Side-chain substitutions in a minibinder for a bacterial response regulatory domain

The starting design, a 68-residue minibinder, rested a strand and two helices against its target, a bacterial response regulatory domain-containing protein.

Target sequence: MFKILIVDPNDPFRRSLKKVLVNRFPFVDIREASDGSQGSAMVPDFSPNLIFLEMHLPSESGLDLARHIKIDHPDIIIVILTSYDLPEYQAAAKQSGVEHLVPKDDWTGEDMIALVQTILTDLNVKDQSLQDQHQPQGHSL

Starting design: QLFKLNYSSDGDSVTIPEEQWLKFLAVYDEERAKGKSANEAFQIMRGKMRSYVAREKKKLKKKKKLKN

A model of the two together, with the target as the first chain:
């Protein structure tokens, strides 16, 4: 079961992103957090495979939170969401080990779907190279 | 399993069929093999995908004109 955590204080955007992803990927378990403290606390219990993380959180930088998460959970894929695509953000994301940086105002819901599908496919290719453990939809629930 | 990605605007909808989607993924994989980051590789793939969608939307607008 693929698990997504969305950490974004913007309630309308966060709910819209969840709706788009659930509609296309109904087998994904998606949980939400409105700030970094809540999101951080959820990571150990929920064990997300993918985190969408707003760059500017109420009390901290989302990029700093991503670095912290990556220390303890290097396998979690992190997608940084930003309202602005500044060149320094792209460089900082590359150096921090986050997998993607997404400018919210430039991307559509279809772009988000394509990104998630690319991530899912990339993980499935790695599983097949080790051993085929893919379970059909009916077996996994 | 068939993957479809639907782009809608102005009443036009473009579906990317699975075989075309696999060609976009091949672009992503090729750029990753060159040492591009996941972010850089996906942006290149996205550019090609959006160009394909734009061409397909033009074909749909031509069909609508002929039907009228």

The binder's first strand and first helix lay along the target helix running through E110 to D122. Its second helix set F42 among the target's H100, W107, A114, L115 and T118, flanked by polar contacts. No design was made or tested, so all structures and binding outcomes are predictions.

The first candidate combined K4→S and A38→E. K4 had made a backbone hydrogen bond to the target's R24, while A38 grazed the target's E99 and H100. Binding was predicted to be far inferior to that of the starting design, the current lead. No reliable pose emerged; a glutamate beside the acidic E99 may have been repelled.

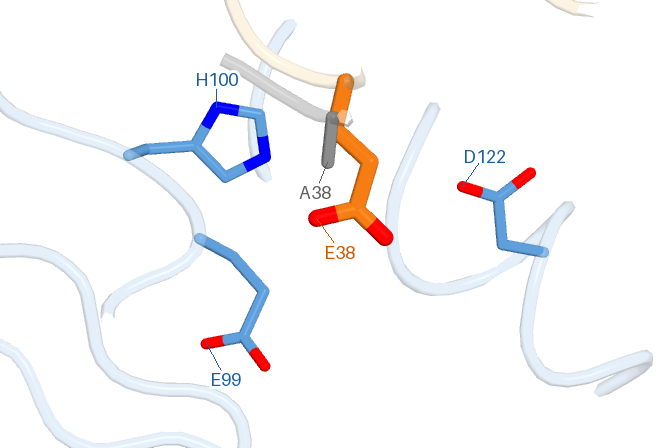
A38→E near the target's E99, H100 and D122, with the old side chain gray, the new one orange and target residues blue. Here and below, any dashes link polar atoms that lie close in one sampled model; only those that persist from model to model count as bonds in the text.

A38→E was next paired with D12→I, at a second-strand position lacking steady target contact. This candidate was modelled as a far weaker binder than the current lead. Its placement was also uncertain, casting suspicion on the shared glutamate.

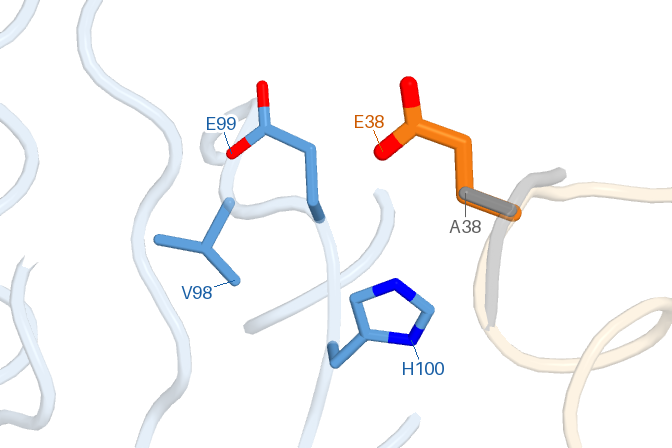
A38→E, overlaid on the earlier pose, with the target's V98, E99 and H100.

F3→L and Y7→M replaced two aromatic residues. F3 had rested against the target's R24, I113 and Q117, while Y7 lay against its E110 and hydrogen-bonded to its D111. Against the current lead, the pair likely lost heavily on binding. The model could not place it with confidence, perhaps for want of the rings and the tyrosine hydroxyl.

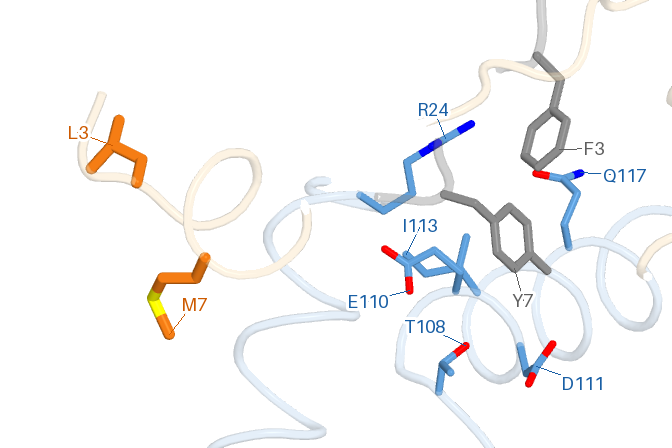
F3→L and Y7→M, overlaid on the earlier pose, with the target's R24, E110, D111, I113 and Q117.

Another candidate joined A38→E to N6→T, where the first-strand asparagine had only brushed the target's E110. Its predicted bond with the target was much weaker than the current lead's. Again no dependable pose accompanied E38, although that substitution was never tried alone.

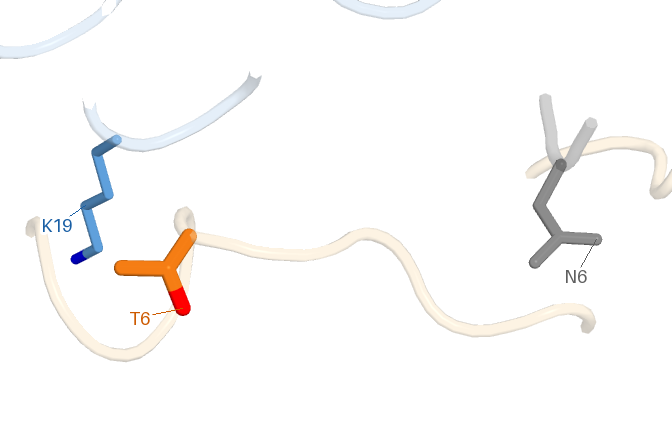
N6→T, overlaid on the earlier pose, with the target's K19.

L5→E came with R32→Q. L5 had nestled against the target's E110, I113 and A114, whereas R32, in the first helix, scarcely reached the target's D122. Set against the current lead, this was computed to be a far poorer binder. Its pose was unresolved, plausibly because a negative charge suited neither the nonpolar patch nor the neighbouring E110.

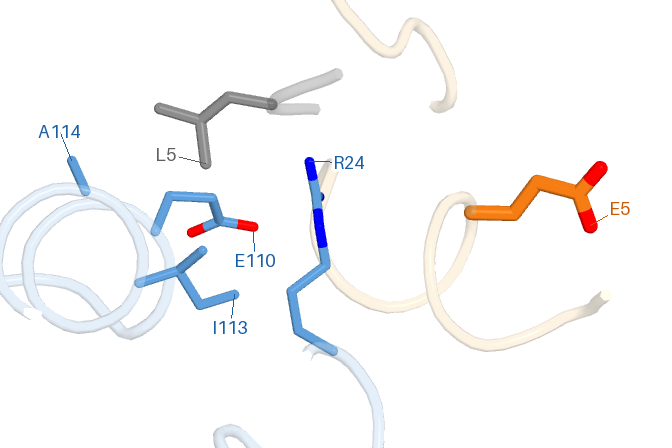
L5→E, overlaid on the earlier pose, with the target's R24, E110, I113 and A114.

L5→I altered the same leucine, while L25→A shortened a first-helix residue lying against the target's T118 and T121. Judged against the current lead, the predicted hold was far looser. With no trustworthy pose, either isoleucine's different branching or alanine's missing bulk could have been responsible.

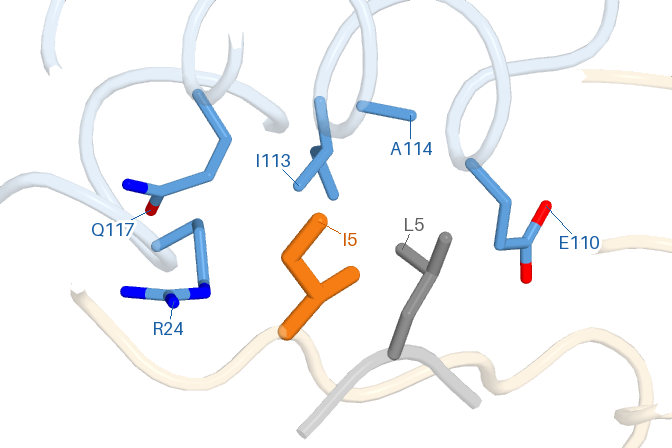
L5→I with the target's R24, E110, I113, A114 and Q117.

Y7→F removed the hydroxyl that bonded to the target's D111, and N39→S shortened a second-helix residue. N39 had touched the target's H100 and hydrogen-bonded to its Q90 and to the backbone of its E99 and L101. The pair presumably made binding inferior to the current lead's. F7 still lay against E110, but S39 kept only the backbone-to-backbone bond with E99. The missing hydrogen bonds offered a likely explanation.

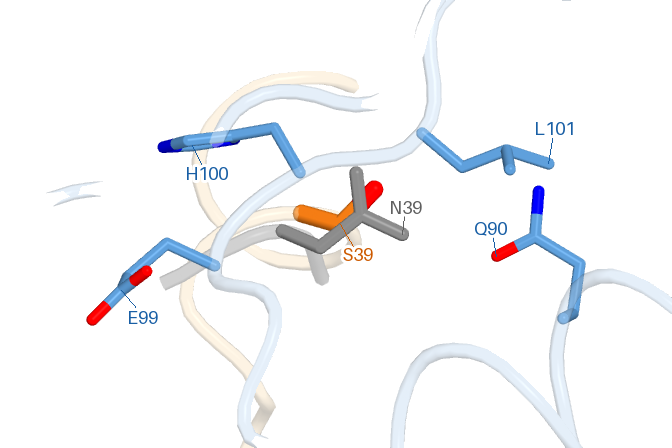
N39→S with the target's Q90, E99, H100 and L101.

K4→T changed the loop residue whose backbone bonded to the target's R24, and M49→Q changed a second-helix residue resting on the target's A114. This candidate was predicted to bind far more weakly than the current lead. It had no convincing pose; a polar amide may have been a poor partner for alanine's methyl group.

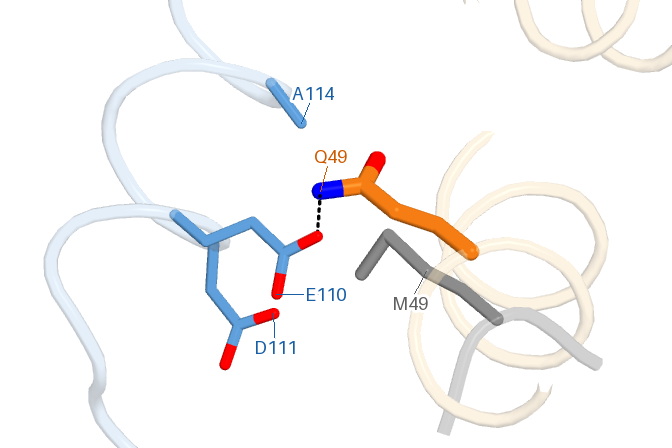
M49→Q with the target's E110, D111 and A114.

R32→I and A38→Q altered residues that had only skimmed the target, R32 at D122 and A38 at E99 and H100. Against the current lead, the candidate likely lost by a wide margin. Its position could not be settled. Since glutamine is neutral, size as well as charge may have mattered at position 38.

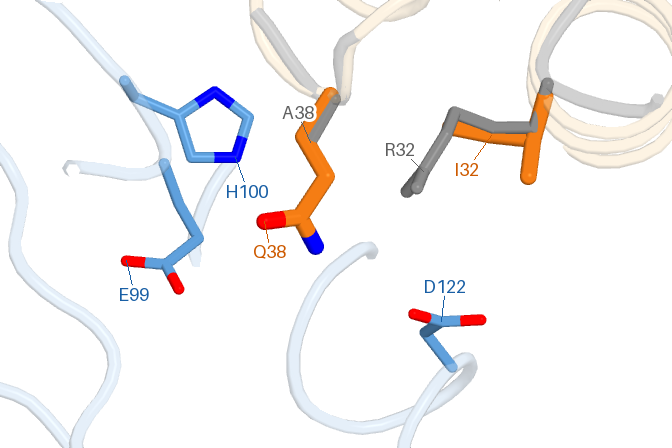
A38→Q and R32→I, overlaid on the earlier pose, with the target's E99, H100 and D122.

K4→W and M49→L revisited the binder's contacts with the target's R24 and A114, respectively. The modelled bond was far weaker than in the current lead. W4 lay against the target's E110 and I113, but the backbone hydrogen bond disappeared and L49 hardly reached A114. The binder's L5 lost E110 and I113, and its F3 lost R24, suggesting that the bulky indole had displaced existing contacts.

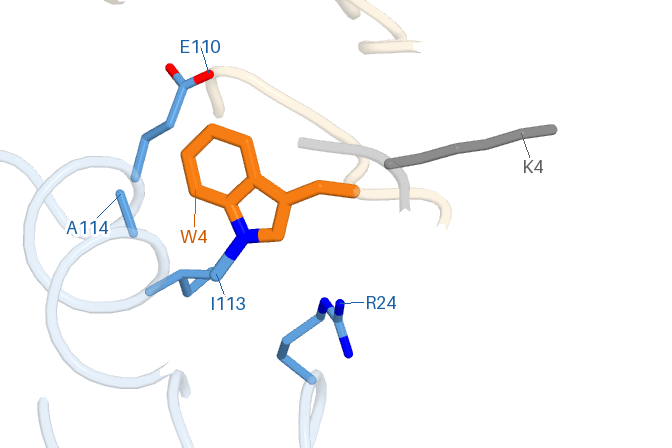
K4→W with the target's R24, E110, I113 and A114.

F3→Y added a hydroxyl to the ring beside the target's R24, I113 and Q117, and R46→M removed a second-helix charge. R46 had formed salt bridges with the target's D106 and D111, hydrogen-bonded to the D106 backbone and leaned on W107. Set against the current lead, this was a much weaker binder in the predictions. No secure pose was found, possibly because methionine could not pair with either aspartate.

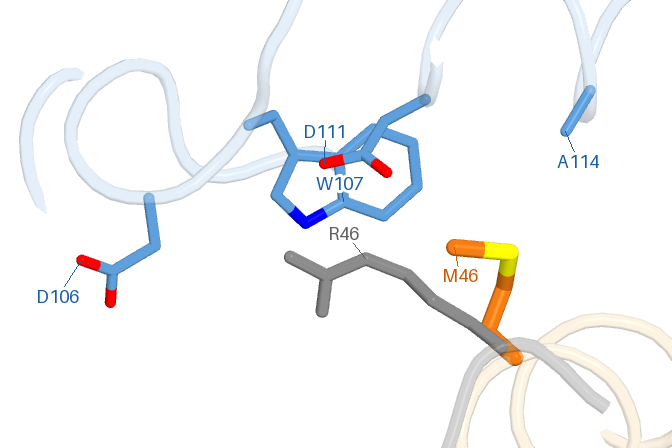
R46→M with the target's D106, W107, D111 and A114.

N6→T returned, at the light contact with the target's E110, alongside D29→M, at a first-helix position with no steady target contact. Judged against the current lead, the predicted hold was firmer, and both substitutions were carried forward. T6 still only brushed E110, but M29 settled against the target's T121 and V125, and the binder's Y28 gained contact with the target's D122. The added nonpolar contact probably helped, though neither substitution was isolated.

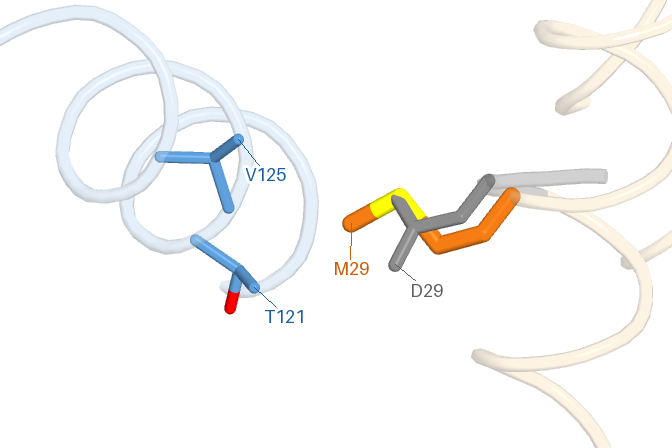
D29→M with the target's T121 and V125.

On this background, Y28→R was combined with M45→Q. Y28 had lain against the target's T118 and D122, hydrogen-bonding to the latter, while M45, in the second helix, grazed T118. The pair presumably made binding far inferior to the current lead's. Yet R28 kept T118 and formed a salt bridge with D122, and Q45 hydrogen-bonded to T118. These contacts did not explain the result.

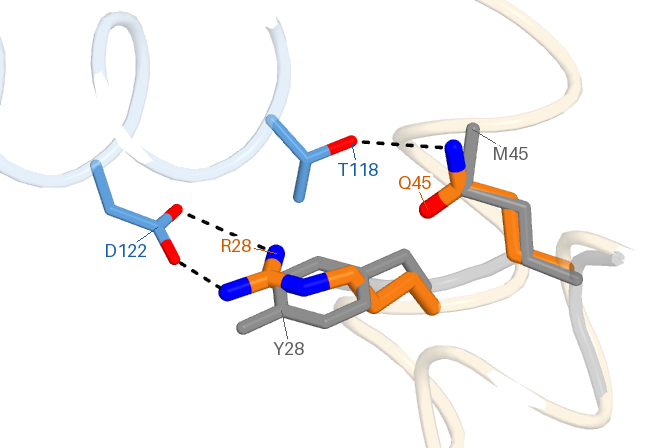
Y28→R and M45→Q with the target's T118 and D122.

L5→N and N39→T changed the leucine against the target's E110, I113 and A114 and the asparagine bonded to its Q90, E99 and L101. This candidate was computed to bind far more weakly than the current lead. N5 made no steady contact, and T39 bonded only to the E99 backbone. The binder shifted, gaining contacts through W21, L25 and M45 while F3 lost the target's I113 and Y7 lost its E110 and D111. Both original residues may have helped fix the orientation.

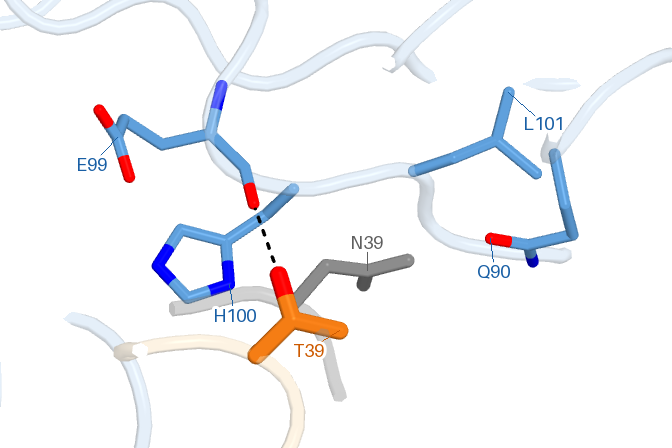
N39→T with the target's Q90, E99, H100 and L101.

D12→I was paired with K61→R, late in the second helix; neither original residue had steadily touched the target. Against the current lead, the candidate likely won on binding, and both substitutions were kept. Neither new residue made steady contact either, leaving the gain unexplained by the interface. That D12→I and N6→T both appeared in improved designs further implicated A38→E in their earlier setbacks.

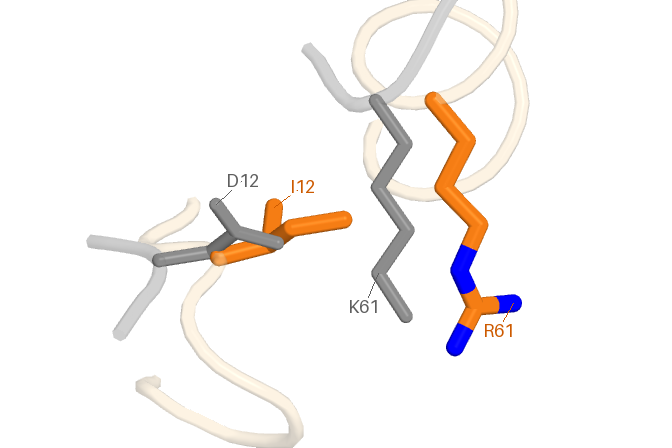
D12→I and K61→R, with no target residue close enough to be drawn.

A38→P changed the alanine beside the target's E99 and H100, and F42→L changed the ring set among its H100, W107, A114, L115 and T118. The predicted bond was far weaker than in the current lead. P38 pressed against E99, L42 no longer reached A114 or T118, and the binder's R46 lost its bonds to the target's D106. Leucine probably underfilled the site, and proline may have disturbed the helix.

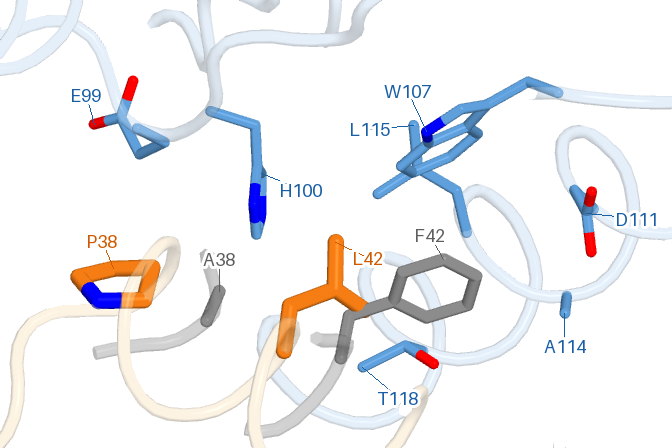
F42→L and A38→P with the target's E99, H100, W107, D111, A114, L115 and T118.

The best design therefore carried N6→T, D12→I, D29→M and K61→R. It was predicted to bind far better than the starting design, with a confidently modelled interface in which T6 made a backbone hydrogen bond to the target's E110.

Final design: QLFKLTYSSDGISVTIPEEQWLKFLAVYMEERAKGKSANEAFQIMRGKMRSYVAREKKKLRKKKKLKN

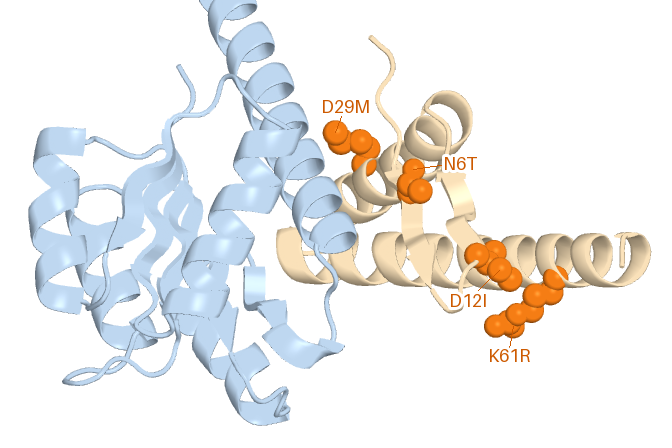
The final complex, with the target pale blue, the binder pale orange and the side chains that differ from the start as orange spheres.

Although paired substitutions left individual roles uncertain, the predictions favored a binder that covered the target's helix with aromatic and nonpolar side chains: F3 and L5 around I113, W21 and F42 around A114, Y28 on T118, and L25 and M29 on T121. They favored precise polar partners nearby, with the binder's N39 bonding to the target's Q90 and L101, its Y7 to D111, and its R46 bridging D106 and D111. They disfavored candidates that replaced the small A38, shrank F42, put bulk at position 4, or made binder positions 5, 28, 45 or 49 more polar, even where new salt bridges or hydrogen bonds appeared.